How does a protein grip a helical surface where small side chains such as alanine and threonine lie among tyrosines and long, charged arginines? A nanobody (VHH) of 113 residues faces this problem on the RNAP delta factor from Clostridiales Family XVII. Incertae Sedis. All structures here are predicted, and the binding outcomes are computed from them, not measured.

Target: MQVTDAAYEVLKEHGQPMEVQDLLDETLRKLGQDREARQVARIYTEINLDVRFQYRGNSMWGLKEWLPKSVAKGSTGRSGGYDDEENGDVEEDEG

Starting nanobody: QVQLQESGGGLVQAGGSLRLSCAASGNISSIVTMGWYRQAPGKEREFVAAITRYGFTIYADSVKGRFTISRDNAKNTVYLQMNSLKPEDTAVYYCASNLGRYWGQGTQVTVSS

This is the structural model for those sequences.
């Protein structure tokens, strides 16, 4: 199992953004690996480089697919964390 | 093409302090994580500390509480403040970006008892 696939599954199962330390701990647990600082740094680096993940500010990470369509197209960190866009603008089938 | 330049190494007595610097240049936008590794004679290079683009810090257990990593984004520079130094901290310290995609040339830290 790839490190980022494990992190993706952790977030999908959690269903909402996670604090980075919780995300890393659960990812390590899913991989069956000890919490070693080098491995923690590897997982974080790979999450940052993977397009599926979005930093939400305040040490929170989520999935880019959770963002509203207009925000997910390459939003900056400030715009990616707003939940006040619950008005049904997440019509994903229109790409 | 990231270039990394370390400075700040030297000789210090046990219990003393040093501050290492690592300046990055080149393709800065590709850097997600900057950090420090060290290698003592006859040993494998080991992870010391890293700081990520968003300020998350990670420390090896052997240095936690004694070392502090920080960054100055305006200068693209990362610092390692090393306090309460022990002889076992003696090593060549290497700056690395993205966990070793690019390496600096190393700076010697020697802690005498």
């Amino acid at each position: 199992m790839q490190v980022t696939d494990a992190a993706y599954e952790v977030l999908k199962e959690h269903g909402q953004p996670m604090e980075v330390q919780d995300l890393l701990d659960e990812t390590l647990r899913k991989l069956g690996q000890d919490r070693e600082a080098r491995q923690v740094a590897r997982i974080y680096t790979e999450i940052n480089l993977d397009v599926r993940f979005q930093y939400r500010g305040n040490s929170m990470w989520g999935l880019k697919e959770w963002l509203p369509k207009s925000v997910a197209k390459g939003s900056t960190g400030r715009s990616g964390g707003y939940d006040d866009e619950e008005n049904g603008d997440v019509e994903e089938d229109e790409g | 093409q990231v270039q990394l330049q370390e400075s700040g190494g030297g000789l210090v007595q046990a219990g003393g302090s040093l501050r290492l610097s690592c300046a990055a240049s080149g393709n800065i936008s590709s850097i997600v994580t900057m950090g420090w590794y060290r290698q003592a004679p006859g040993k494998e290079r080991e992870f010391v500390a890293a700081i990520t683009r968003y300020g998350f810090t990670i420390y090896a257990d052997s240095v936690k509480g004694r070392f502090t990593i920080s960054r100055d984004n305006a200068k693209n520079t990362v610092y390692l403040q090393m306090n309460s130094l022990k002889p076992e901290d003696t090593a060549v310290y290497y700056c690395a970006s993205n966990l070793g995609r690019y390496w600096g040339q190393g700076t010697q830290v020697t802690v005498s008892s």

Numbering runs sequentially along each chain, not by an antibody scheme. Every edit is made in the binder, on the best design so far, called the baseline.

## F56I+N98G

In CDR2, F56 rests against target Q21, L24 and Y44, while N98 in CDR3 meets target T45. What consequence does F56I+N98G have for binding?

Predicted binding becomes much weaker, and no reliable pose emerges. Losing the aromatic ring may be responsible, but the edits cannot be separated.

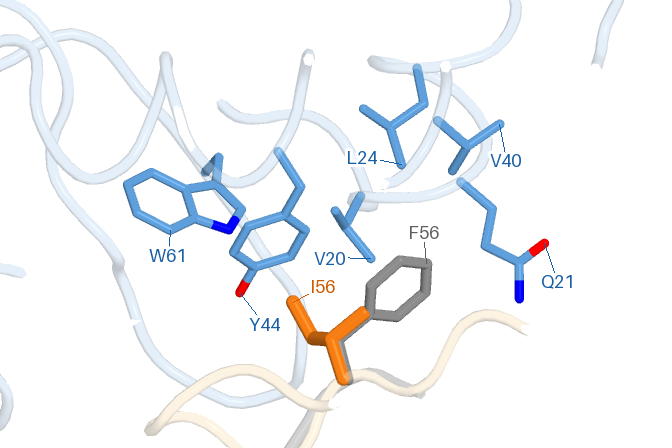
F56I near target Q21, L24 and Y44, with the old side chain gray, the new one orange and target residues blue. In every panel, a dashed line is a polar contact in that particular model; the text follows the consensus of the predictions, so the two can differ.

## R53P

R53 in CDR2 just grazes target N48. If R53P were made, would binding suffer?

Yes, it is predicted to suffer, and the binder's placement becomes uncertain. Proline may constrain the loop unfavourably, or the arginine itself may be missed.

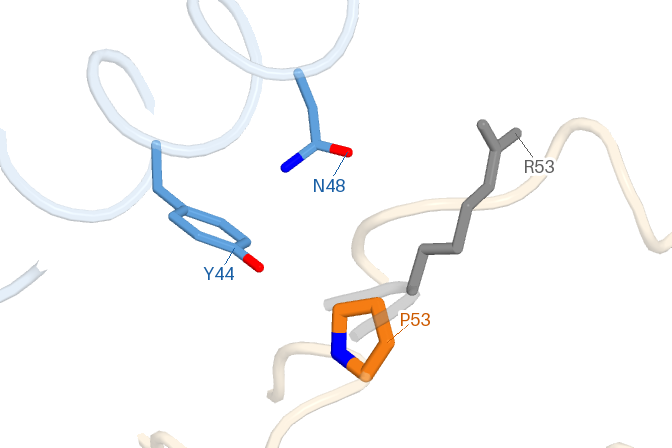
R53P beside target Y44 and N48.

## F56A+L99Y

F56 covers target Q21, L24 and Y44, and L99 in CDR3 lies against target A41, R42 and T45. Is it true that F56A+L99Y changes binding very little?

No, modelled binding deteriorates sharply, leaving no trustworthy pose. Alanine could leave a gap, tyrosine could crowd the helix, or both.

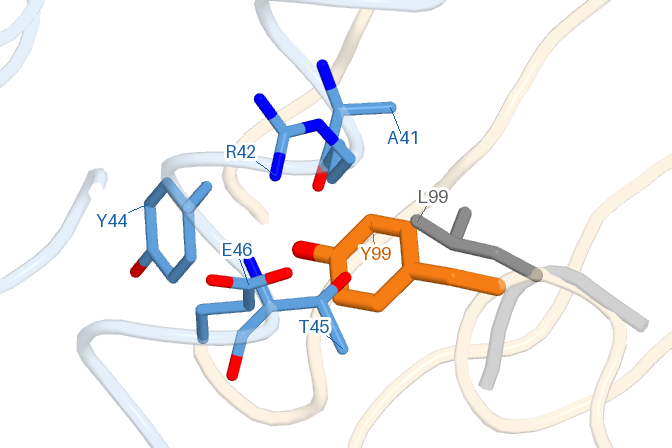
L99Y near target A41, R42 and T45.

## Y59W

Y59 in CDR2 only brushes target A37. Should Y59W be considered a gain-of-binding edit?

No, its computed effect is about neutral, and the baseline stays. Tryptophan also just brushes A37, so the larger ring apparently finds nothing more to hold.

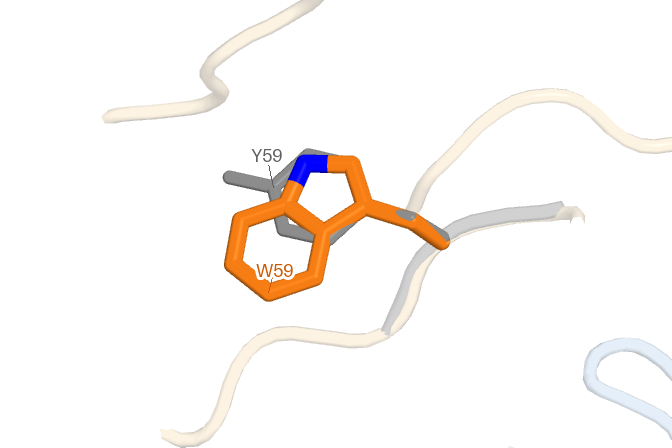
Y59W, with no target residue close enough to draw.

## A50F+I58F

In CDR2, A50 scarcely reaches target A41, while I58 sits against target A37, V40 and A41. How is the effect of A50F+I58F best characterised?

It is unfavourable: predicted binding suffers, and the pose is unresolved. Two added rings may be too bulky so near the helix.

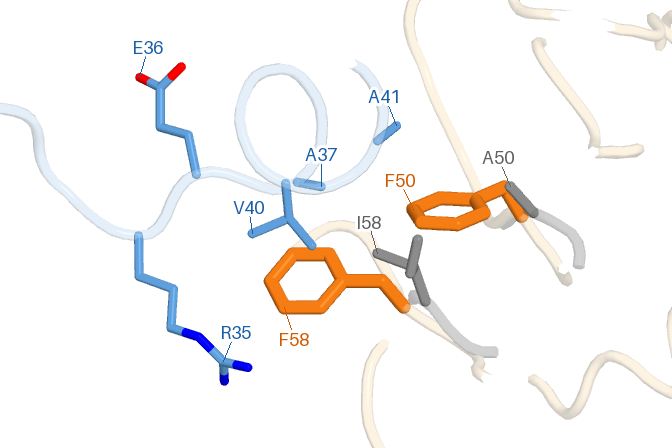
A50F+I58F near target A37, V40 and A41.

## T57I+L99M

T57 in CDR2 has no lasting target contact, whereas L99 touches target A41, R42 and T45. Does T57I+L99M bring about stronger binding than the baseline's?

Yes, much stronger binding is predicted, and both edits enter the baseline. M99 keeps leucine's partners and adds target R38, while I57 makes no stable contact. Flexible methionine plausibly fits along the arginines' hydrocarbon stems, although neither edit is tested alone.

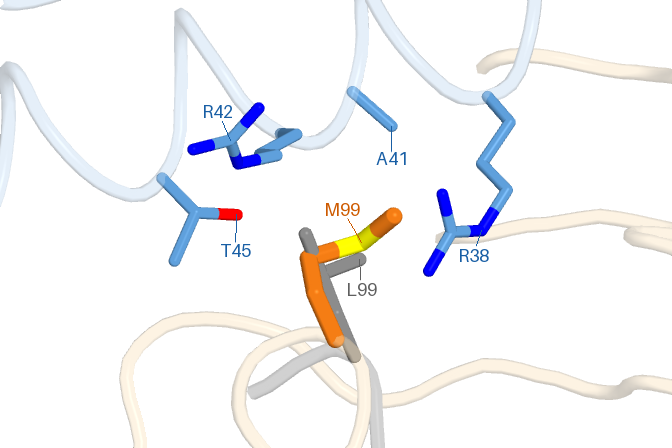
L99M among target R38, A41, R42 and T45.

## T33Y+R53H

T33 in CDR1 touches and hydrogen-bonds to target T45. In this baseline, R53 makes a backbone hydrogen bond to target Y44. What does T33Y+R53H do to binding?

Computed binding becomes far weaker, with no dependable pose. Tyrosine may be too large for threonine's place, though histidine could share the blame.

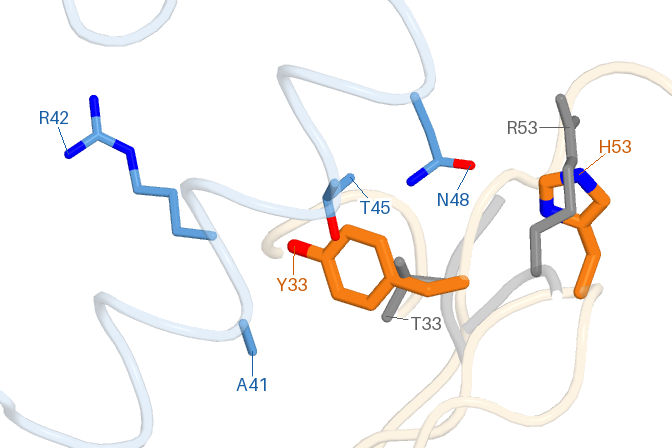
T33Y+R53H near target A41, R42, T45 and N48.

## Y54M

Y54 in CDR2 leans on target Y55 and W61. Would binding suffer with Y54M?

Yes, predicted binding suffers greatly. M54 touches target Y44 instead, and target T45 loses packing from binder T33 while gaining it from binder N98. Methionine seems unable to replace a ring against the aromatic pair.

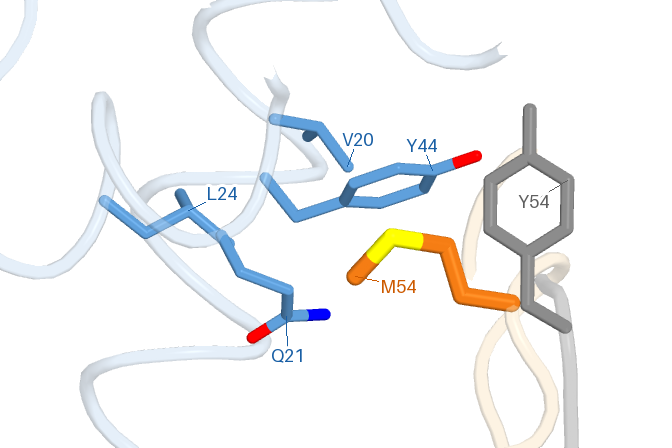
Y54M near target V20, Q21, L24 and Y44.

## G55N+I58V

Binder G55 in CDR2 has no regular target partner, while I58 contacts target A37, V40 and A41. Is it true that G55N+I58V makes little difference?

No, modelled binding improves, and both edits are carried forward. N55 remains without a partner, V58 keeps target A37 and A41 but not V40, and M99 loses target R38. These contacts do not explain the gain.

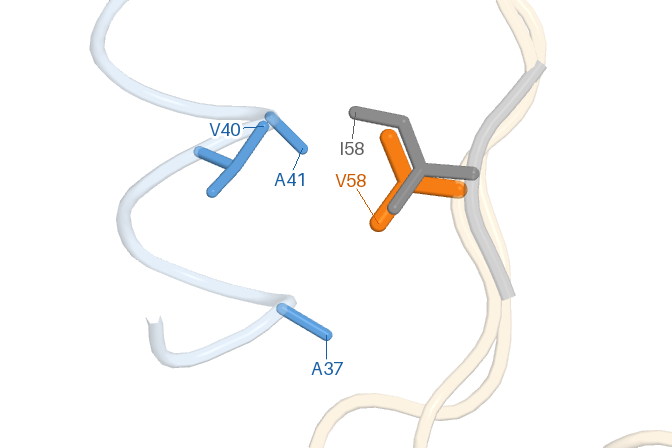
I58V beside target A37, V40 and A41.

## V58F

V58 now rests on target A37 and A41. Does V58F count as a gain-of-binding edit?

No, it is predicted to lose binding. F58 reaches target L24, V40, A41 and Y44, but binder F56 loses L24 and V40, and binder framework residue F47 loses A41. Despite fresh contacts elsewhere, the ring seems to compete with its neighbours for the same surface.

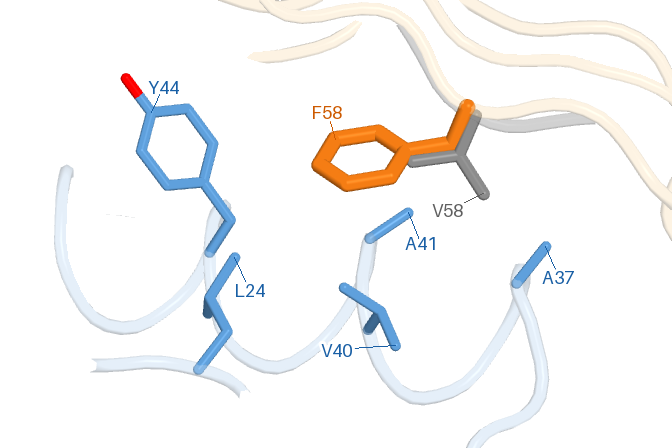
V58F among target L24, A37, V40, A41 and Y44.

## T33D+R53Y

T33 hydrogen-bonds to target T45, and R53 has its backbone bond to target Y44. How would one describe the effect of T33D+R53Y?

It is strongly unfavourable for computed binding. D33 preserves both the bond and the packing with T45, while Y53 has no persistent contact. The lost Y44 bond may matter, as may the cost of partly burying a charged aspartate.

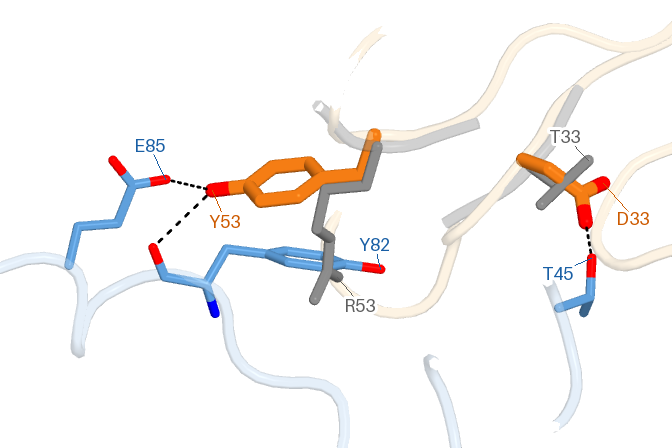
T33D+R53Y with target T45, Y82 and E85.

## T33F+F56I

T33 holds target T45, and F56 now spans target V20, L24, V40 and Y44. Does T33F+F56I bind more strongly than the baseline?

No, predicted binding weakens greatly, and the binder adopts a different pose. F33 meets target Y44, T45 and N48 without the hydrogen bond, and I56 has no consistent contact. Either loss could unsettle the interface.

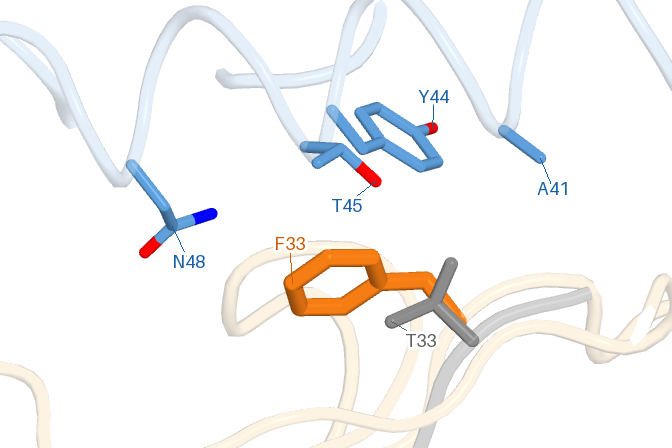
T33F near target A41, Y44, T45 and N48.

## Y54K+Y59G

Y54 lies against target Y55 and W61, while Y59 skims target A37. What follows for binding from Y54K+Y59G?

Modelled binding becomes much weaker, and the pose shifts. K54 retains target Y55 but not W61, and although V58 picks up target V40, R53 loses its bond to target Y44. Lysine probably covers the aromatic patch poorly, and glycine may also loosen the backbone.

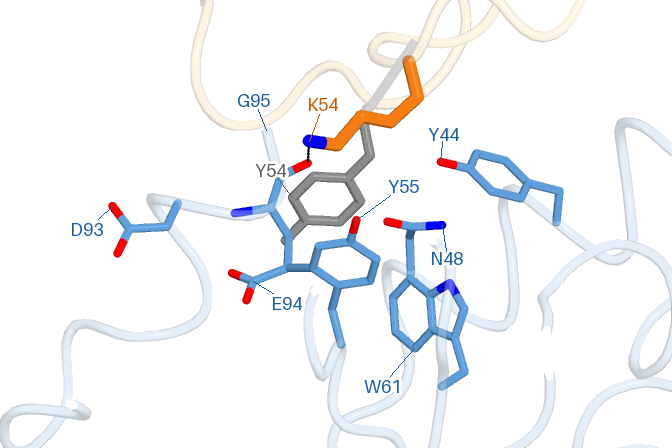
Y54K near target Y44, N48, Y55 and W61.

## R53Q+N98G

R53 has a backbone bond to target Y44, and N98 lightly touches target T45 and L49. If R53Q+N98G were made, would binding suffer?

Yes, it is expected to suffer badly, and no convincing pose is found. Removing arginine or making CDR3 more flexible could each contribute.

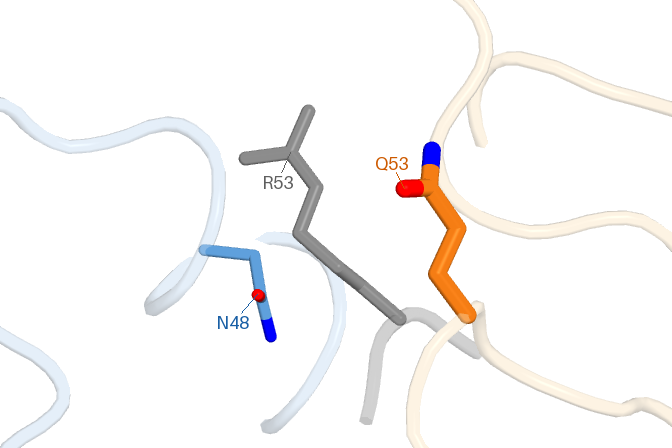
R53Q beside target N48.

## Y54M+N98I

Y54 engages target Y55 and W61, while N98 is at the fringe of target T45 and L49. Is it true that Y54M+N98I hardly alters binding?

No, computed binding deteriorates steeply, without a settled pose. Y54M alone is already costly on an earlier baseline, so it may suffice to explain this.

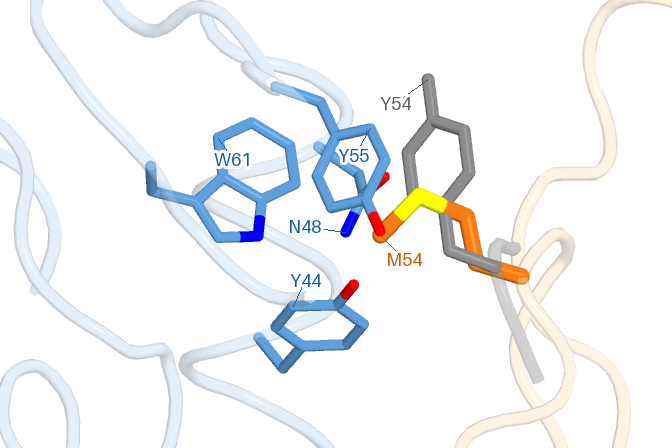
Y54M near target Y44, N48, Y55 and W61.

## Y54N

Here only Y54, the partner of target Y55 and W61, changes. Should Y54N be considered a gain-of-binding edit?

No, a large loss is predicted. N54 contacts target Y44 instead, R53 loses its bond to that residue, and V58 leaves target A41, though N98 gains packing with target T45. A small amide apparently cannot stand in for the ring either.

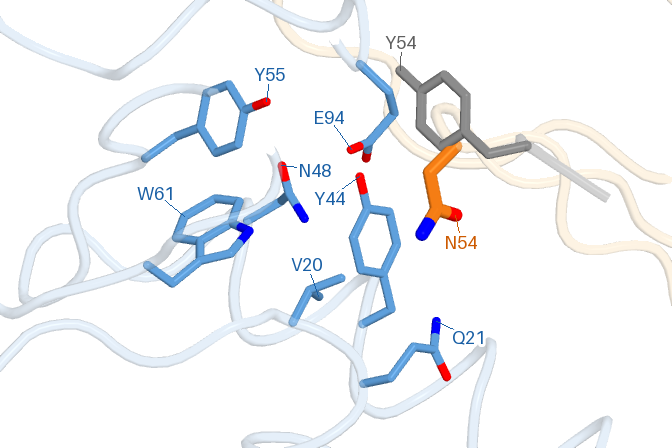
Y54N with target Y44, N48, Y55 and W61.

## R53S

R53 is linked to target Y44 by a backbone hydrogen bond. How is the effect of R53S best characterised?

It is unfavourable: modelled binding suffers. Yet S53 keeps the bond and M99 regains target R38, so the contacts offer no explanation. Arginine's positive charge might help at a distance, since the target is acidic overall.

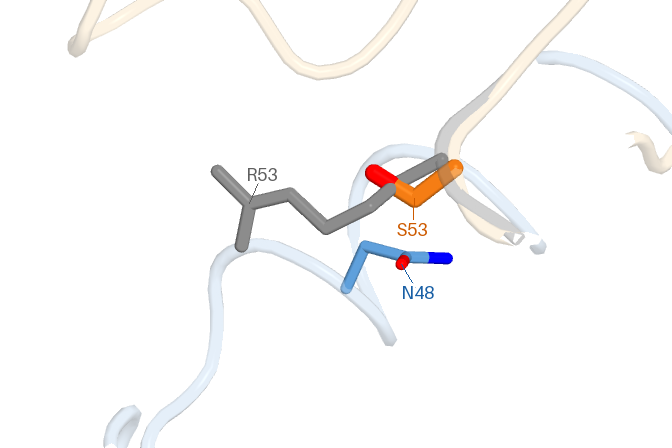
R53S beside target N48.

## T52A

T52 in CDR2 presses against target Y44. Does T52A bring about stronger binding than the baseline's?

Yes, stronger binding is predicted, and the edit is kept. A52 still touches Y44, while N98 gains packing with target T45 and M99 with target R38. The smaller side chain may let the loops settle closer to the helix.

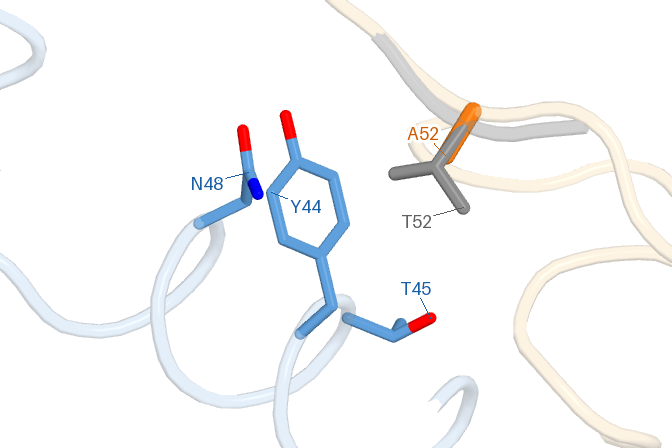
T52A near target Y44, T45 and N48.

## What does this target want from a binder?

The best design overall carries T52A+G55N+T57I+I58V+L99M. It is predicted to bind far better than the starting nanobody, with a confidently modelled interface.

Its sequence: QVQLQESGGGLVQAGGSLRLSCAASGNISSIVTMGWYRQAPGKEREFVAAIARYNFIVYADSVKGRFTISRDNAKNTVYLQMNSLKPEDTAVYYCASNMGRYWGQGTQVTVSS

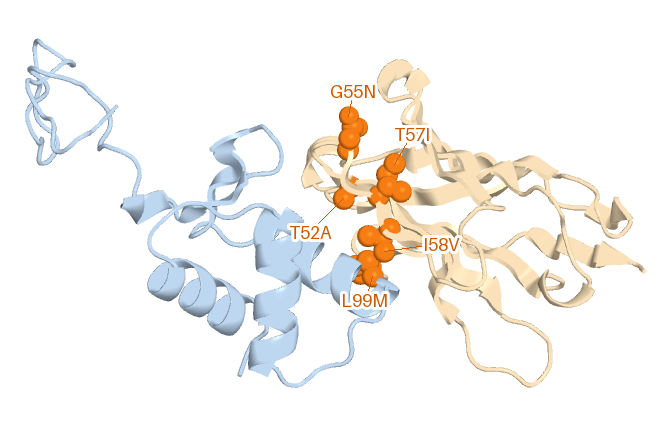
The final complex, with the target pale blue, the binder pale orange and side chains that differ from the start as orange spheres.

The predictions favor a close, largely nonpolar fit along the target helix from A37 to L49. Two binder rings appear central: Y54 against target Y55 and W61, and F56 against target V20, L24, V40 and Y44. The evidence is firmer for Y54, because F56 is only ever edited alongside another position. Small, polar T33 supplies a hydrogen bond to target T45, and arginine is preferred at binder position 53. Binder V32 and F47 add packing but are never varied.

Around these, the predictions favor alanine at binder position 52, flexible methionine at 99 (introduced with I57) and compact valine at 58 (introduced with N55). They argue against removing the rings at 54 or 56 and against phenylalanine at 58. On the evidence of paired edits only, they also discourage rings at 33, 50 or 99 and replacement of N98.